Biochemist: The target is a UDP-glucose/GDP-mannose dehydrogenase C-terminal domain-containing protein from Pseudomonadota.

Target sequence: MGQYVADRVARAMMKRGFPVVGSRILVLGLTFKENCPDIRNSKVVDVINALRDYNAIVDVHDPLADPDETKSEYGFSPAQSLPDTSNYEAIVVAVAHREYLDLGAQRLRALGKDGAVLFDVKAVFPKSDSDGRL

Starting nanobody, numbered sequentially along the chain: QVQLQESGGGLVQAGGSLRLSCAASGNIDSIAYMGWYRQAPGKEREFVAGISDDRTGYADSVKGRFTISRDNAKNTVYLQMNSLKPEDTAVYYCAAVSEETLRYYWGQGTQVTVSS

A model of the two together, with the target as the first chain:
Amino acid sequence: MGQYVADRVARAMMKRGFPVVGSRILVLGLTFKENCPDIRNSKVVDVINALRDYNAIVDVHDPLADPDETKSEYGFSPAQSLPDTSNYEAIVVAVAHREYLDLGAQRLRALGKDGAVLFDVKAVFPKSDSDGRL
Amino acid sequence: QVQLQESGGGLVQAGGSLRLSCAASGNIDSIAYMGWYRQAPGKEREFVAGISDDRTGYADSVKGRFTISRDNAKNTVYLQMNSLKPEDTAVYYCAAVSEETLRYYWGQGTQVTVSS
Repeated sequence: MGQYVADRVARAMMKRGFPVVGSRILVLGLTFKENCPDIRNSKVVDVINALRDYNAIVDVHDPLADPDETKSEYGFSPAQSLPDTSNYEAIVVAVAHREYLDLGAQRLRALGKDGAVLFDVKAVFPKSDSDGRL
Repeated sequence: QVQLQESGGGLVQAGGSLRLSCAASGNIDSIAYMGWYRQAPGKEREFVAGISDDRTGYADSVKGRFTISRDNAKNTVYLQMNSLKPEDTAVYYCAAVSEETLRYYWGQGTQVTVSS
């Protein structure tokens, strides 16, 4: 599943003329399920690793995932705040936390470059609002 | 297998122009994306420009100065580099991506040197 998501994201990026190698990708959500701080057995790590195998630069945001616990478990720390910049080629909504639903697809797209891919793993936004979903 | 052959590199004065070419051969029917990267001494390889059927993309540092184009009949992409600066000095690599495998193929690189 993780590789399948990464492949779908990469294809969407290339269709827009974006690089995959050396690209910046923002993954939103790391916890096992939405609105829960539990990071154990997260499948999102598989998505992150598959994207990194493409030699993309992957940043992870999840305000419910404890940074120290995540570093101990997976070797990296998720950001607690959404980035101020809009330099991502793709935004991947991996866990449907309430914060992301409240922001909405348009605001999430604004975290990326003009024309950036928005990939809705959990299919929680209207189909027309994203560039791919499961 | 896909082979990529770059040409057109060289020495040029600041403010000058060069045109790079990259010819693709082999199993090219599956190529979805072609582009250019560059690597200056002591730095990481960085994206310069890319082209797909639908769109082109450029690094911010080259927008307005470089233009990528493609001749599908010759399976060749071009990089027109205008208003060259010493900072553009690098080895320029052609890249292609197979739709089937999503694997990057790389050329051997061509040196571009911009003197002040």

All structures and binding effects here are computed predictions, not experimental measurements.

In the first round, what does I28T do in the nanobody's CDR1?

Structural biologist: Predicted binding is essentially unchanged. Neither isoleucine nor threonine keeps a steady contact with the target, so the starting design remains our template, the best design so far.

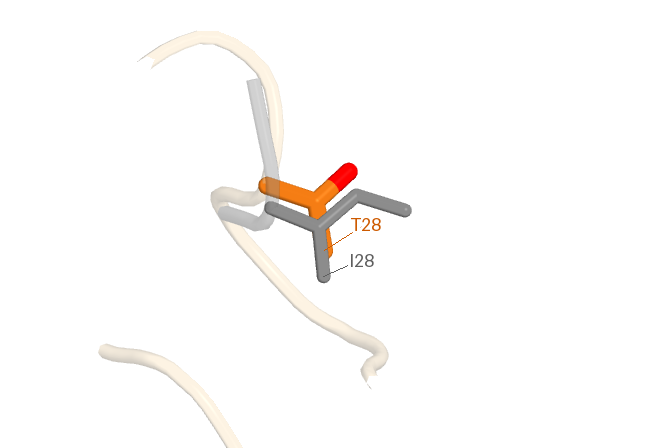
I28T, with no target residue near enough to draw; close-ups show old side chains in gray, new ones in orange and target residues in blue. Throughout, dashed lines are the polar contacts of just the one model drawn; the text follows the consensus of the predictions, so the two can differ.

Biochemist: What about L102G, in CDR3?

Structural biologist: Predicted binding is far weaker. Leu102 rests against the target's helical residues Asp7, Arg11 and Tyr54, and with glycine the nanobody cannot be placed reliably. Removing the side chain probably takes away important packing and loosens the loop.

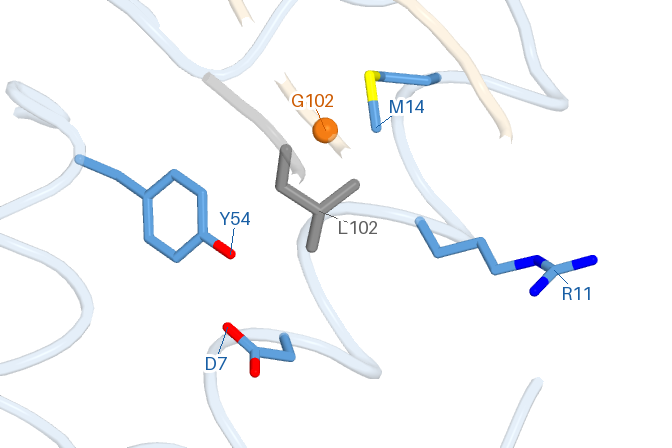
L102G with target Asp7, Arg11, Met14 and Tyr54.

Biochemist: And D54E, in CDR2?

Structural biologist: It is predicted to bind better and becomes the template. Either acid only grazes target Lys15, but the binder's neighboring Arg55 no longer holds its positive charge close to target Arg16. The benefit may therefore be indirect, through reduced repulsion.

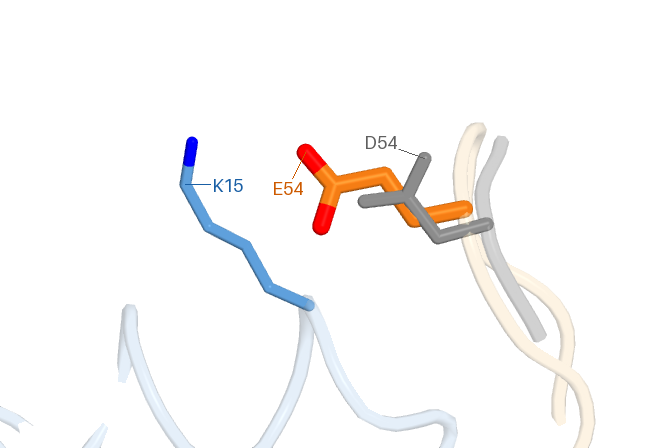
D54E beside target Lys15.

Biochemist: How does G50S fare in the same loop?

Structural biologist: It is much less likely to bind, by the model. Gly50 lies at the edge of contact with target Gly17, and the serine variant finds no dependable binding arrangement. There may be too little room for even a small side chain.

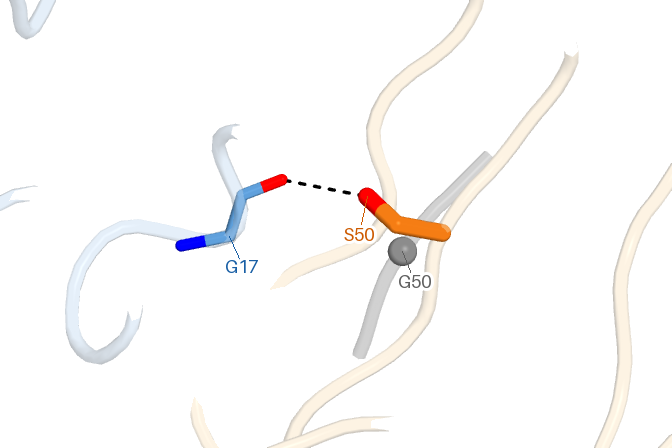
G50S near target Gly17.

Biochemist: What happens with Y104A in CDR3?

Structural biologist: The predicted effect is strongly negative. Tyr104 lies against Val20 and Val21 in a target loop and hydrogen-bonds to their backbone. Alanine offers neither the ring nor the hydroxyl, which plausibly explains why no convincing complex emerges.

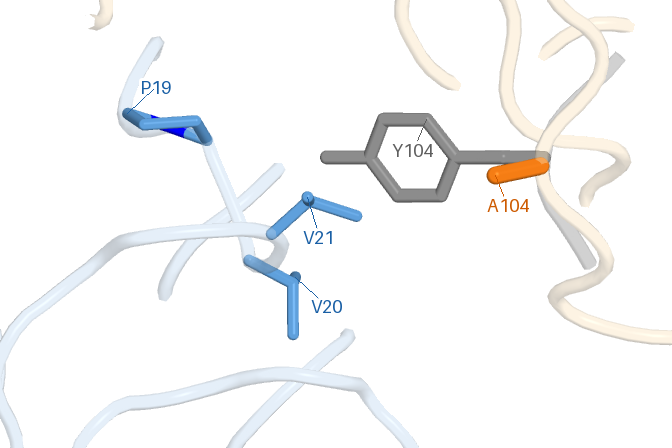
Y104A with target Pro19, Val20 and Val21.

Biochemist: And E99L, also in CDR3?

Structural biologist: The nanobody is predicted to bind far worse. Glu99 hydrogen-bonds through its backbone to target Arg11, while leucine leaves the placement uncertain. A backbone bond could in principle survive the replacement, so the trouble may be a greasy side chain replacing an acid beside a positive charge.

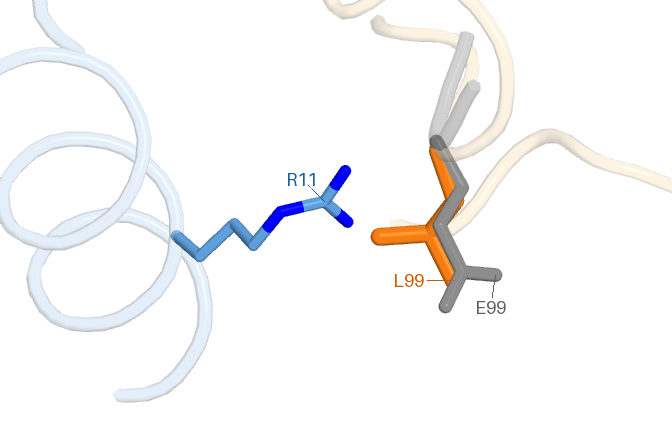
E99L beside target Arg11.

Biochemist: What does V97Y do nearby?

Structural biologist: Predicted binding is much weaker. The binder's Val97 nestles against target Met14, a compact hydrophobic pairing. Tyrosine yields no trustworthy placement, possibly because its ring is too large for the space.

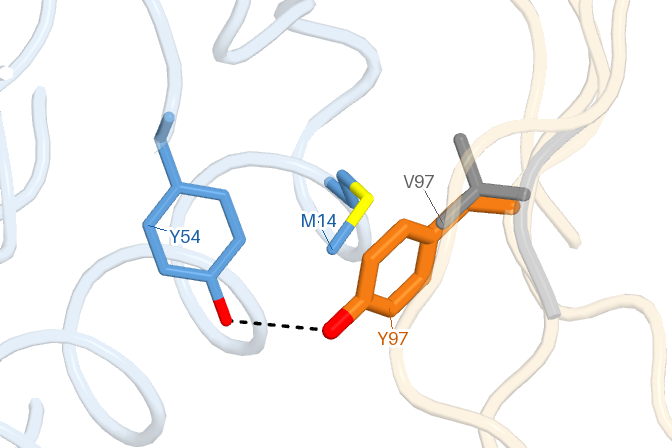
V97Y with target Met14 and Tyr54.

Biochemist: How about E99D?

Structural biologist: The predicted effect is negative, so the template keeps Glu99. Aspartate retains the backbone hydrogen bond and adds a salt bridge to target Arg11, but the binder's Arg55 again brings its charge near target Arg16. That repulsion may outweigh the new attraction.

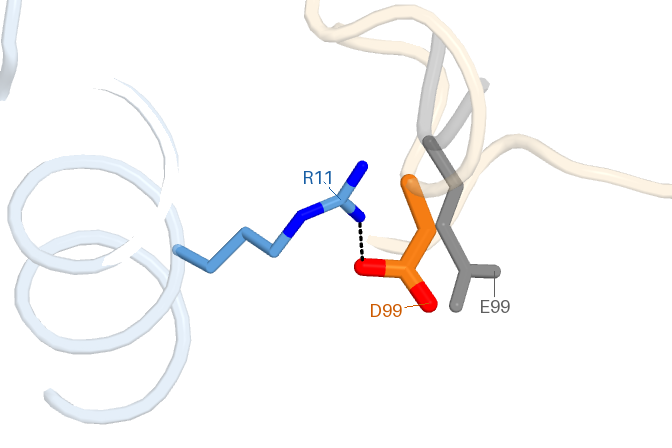
E99D beside target Arg11.

Biochemist: Back at position 102, what does L102F do?

Structural biologist: By the model, it is far less likely to bind. Leucine fits against target Asp7, Arg11 and Tyr54, whereas phenylalanine gives no well-defined complex. Both are hydrophobic, so size and shape seem to matter here.

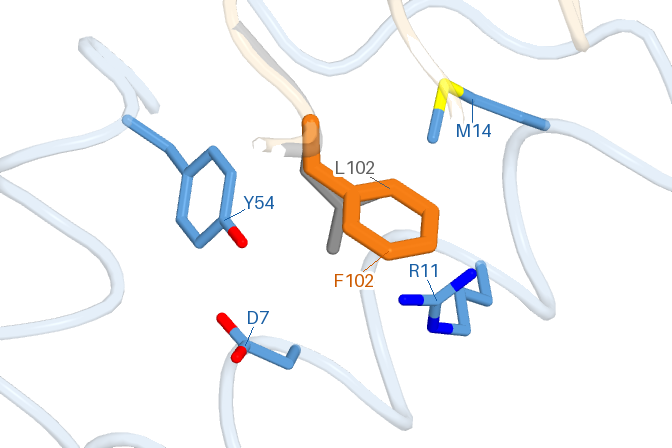
L102F laid onto the template's pose, with target Asp7, Arg11, Met14 and Tyr54.

Biochemist: What comes of R55N in CDR2?

Structural biologist: Predicted binding is stronger, and this replacement joins D54E in the template. Arg55 leans on target Lys15 and Arg16, both positive like itself. Neutral asparagine still touches Arg16 and hydrogen-bonds to the Lys15 backbone, while the binder's Tyr33 gains a hydrogen bond to the backbone of target Gly17. Shedding a bulky, positive side chain is a likely contributor.

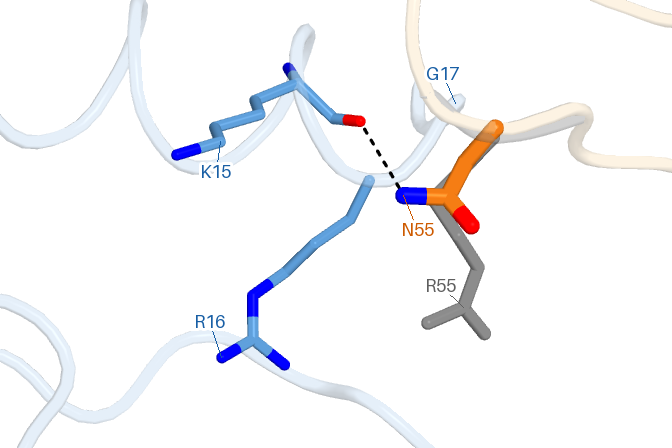
R55N with target Lys15, Arg16 and Gly17.

Biochemist: The next round is Y33W, in CDR1. How does it go?

Structural biologist: The predicted effect is positive, and the template takes Trp33. Like tyrosine, it lies against target Met14, Gly17 and Phe18 and hydrogen-bonds to the backbone of the latter two, but it also reaches target Pro19. The larger ring's coverage may more than offset the packing lost between the binder's Tyr104 and target Val20.

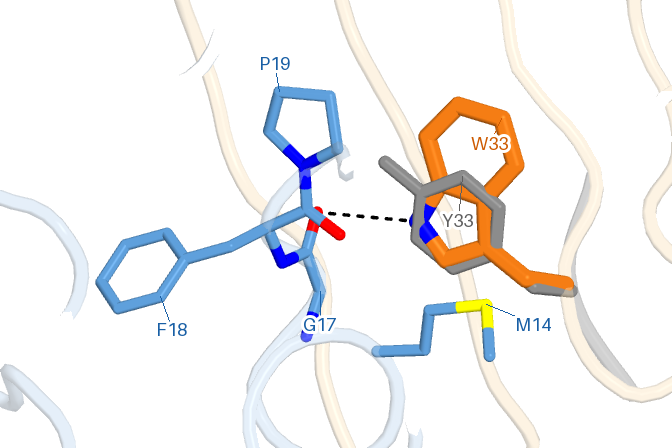
Y33W with target Met14, Gly17, Phe18 and Pro19.

Biochemist: What about L102D?

Structural biologist: It is predicted to bind much worse. Leucine's contacts with target Asp7, Arg11 and Tyr54 give way to an unsettled arrangement. Aspartate probably sacrifices nonpolar packing and puts a negative charge near Asp7, whatever attraction Arg11 might offer.

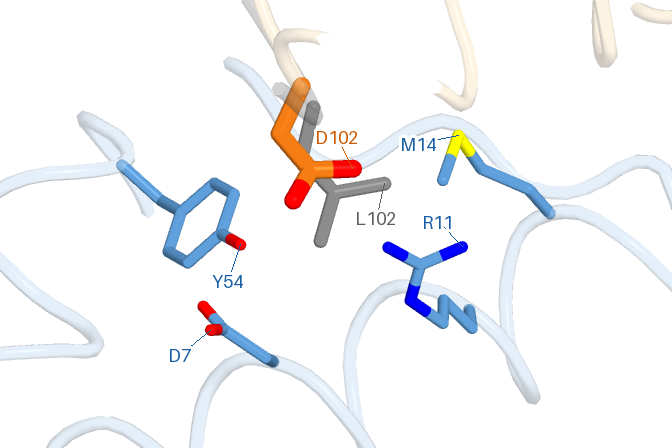
L102D with target Asp7, Arg11, Met14 and Tyr54.

Biochemist: And G50R?

Structural biologist: Predicted binding is far weaker. Glycine just brushes target Gly17, and with arginine no reliable complex appears. As with serine, crowding is a plausible cause, perhaps compounded by repulsion from target Arg16.

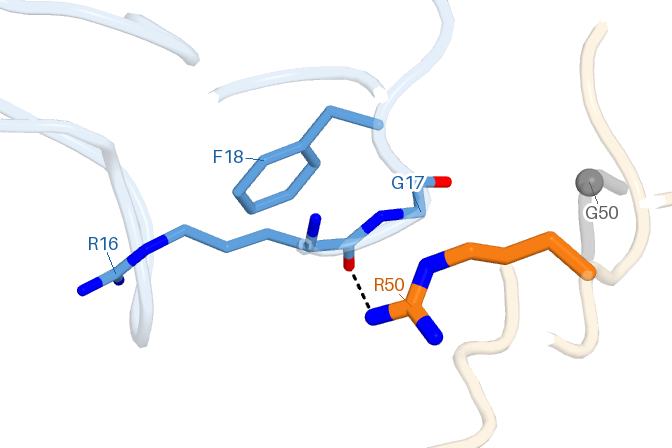
G50R with target Arg16, Gly17 and Phe18.

Biochemist: What does E99D do on the current template?

Structural biologist: This time the predicted effect is about neutral, and Glu99 stays. Both acids now make the backbone hydrogen bond and the salt bridge to target Arg11. With the binder's Arg55 gone, its repulsion cannot return, which may explain why the same replacement fares differently here.

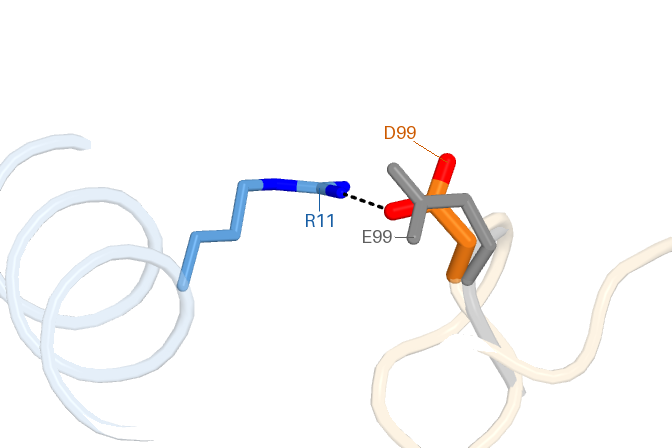
E99D on the updated template, beside target Arg11.

Biochemist: How does N55Y fare?

Structural biologist: Predicted binding is weaker. Tyrosine still touches target Arg16 but loses the hydrogen bond to the target's Lys15 backbone. The binder's Ser52 also loses its bond to the backbone of target Met14, and its Glu99 loses the salt bridge to target Arg11. The bulky ring may nudge the wider interface out of position.

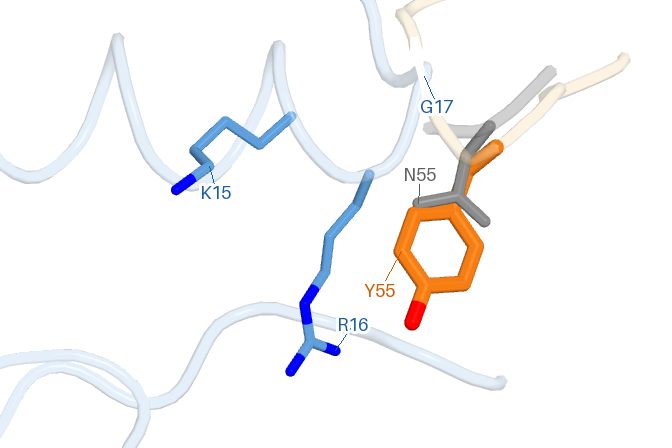
N55Y with target Lys15, Arg16 and Gly17.

Biochemist: And N55S?

Structural biologist: It is about as likely to bind, by the model, so the template is unchanged. Serine keeps the contact with target Arg16 without bonding to the backbone of target Lys15, which suggests that bond is dispensable.

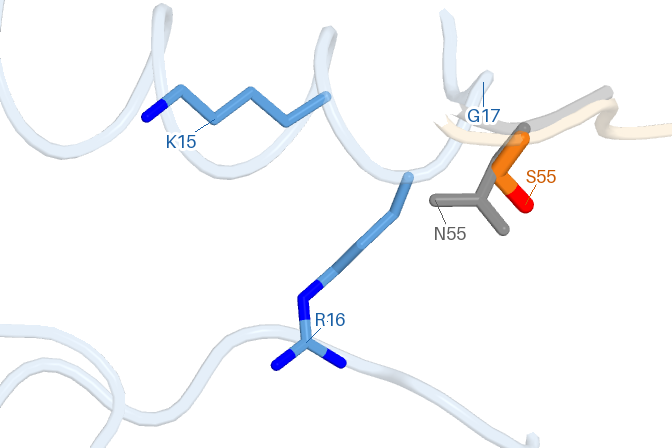
N55S with target Lys15, Arg16 and Gly17.

Biochemist: What about N55Q?

Structural biologist: Predicted binding is much the same, and Asn55 stays. Glutamine rests against target Arg16, but the bond to the target's Lys15 backbone goes, as does the one from the binder's Ser52 to the target's Met14 backbone. Being neutral, polar and not too bulky appears to matter more than either bond.

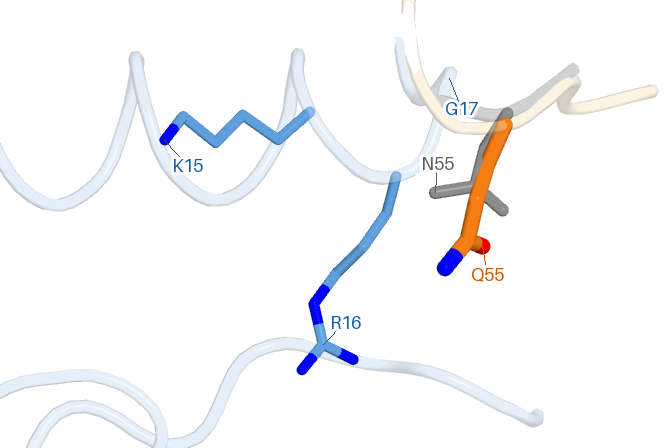
N55Q with target Lys15, Arg16 and Gly17.

Biochemist: Which design comes out best overall?

Structural biologist: The one carrying Y33W/D54E/R55N. It is predicted to bind far better than the start, with a confidently modelled interface.

Final sequence: QVQLQESGGGLVQAGGSLRLSCAASGNIDSIAWMGWYRQAPGKEREFVAGISDENTGYADSVKGRFTISRDNAKNTVYLQMNSLKPEDTAVYYCAAVSEETLRYYWGQGTQVTVSS

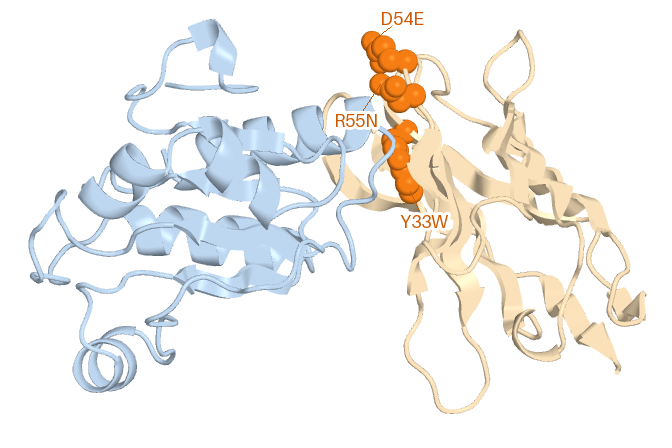
The whole final complex, with the target in pale blue, the binder in pale orange and the Y33W/D54E/R55N side chains as orange spheres.

Biochemist: So what does this target want from a binder?

Structural biologist: The predictions favor aromatic side chains along the target loop from Gly17 to Val21, especially ones that can hydrogen-bond to its backbone, as the binder's Trp33 and Tyr104 do. Framework residues Tyr37, Phe47 and Trp106 also meet that loop, though no round tests them.

Against the target's helices, they favor fitted aliphatic side chains: the binder's Val97 on Met14, and its Leu102 on Asp7, Arg11 and Tyr54. The binder also does best with an acid at 99 facing target Arg11, glutamate at 54, and a modest, neutral, polar residue at 55 beside target Lys15 and Arg16.

They argue against adding a side chain at binder position 50, positive charge or a large ring at 55, extra bulk at 97, a hydrophobic residue at 99, stripping the ring from 104, or swapping Leu102 for something tiny, aromatic or acidic.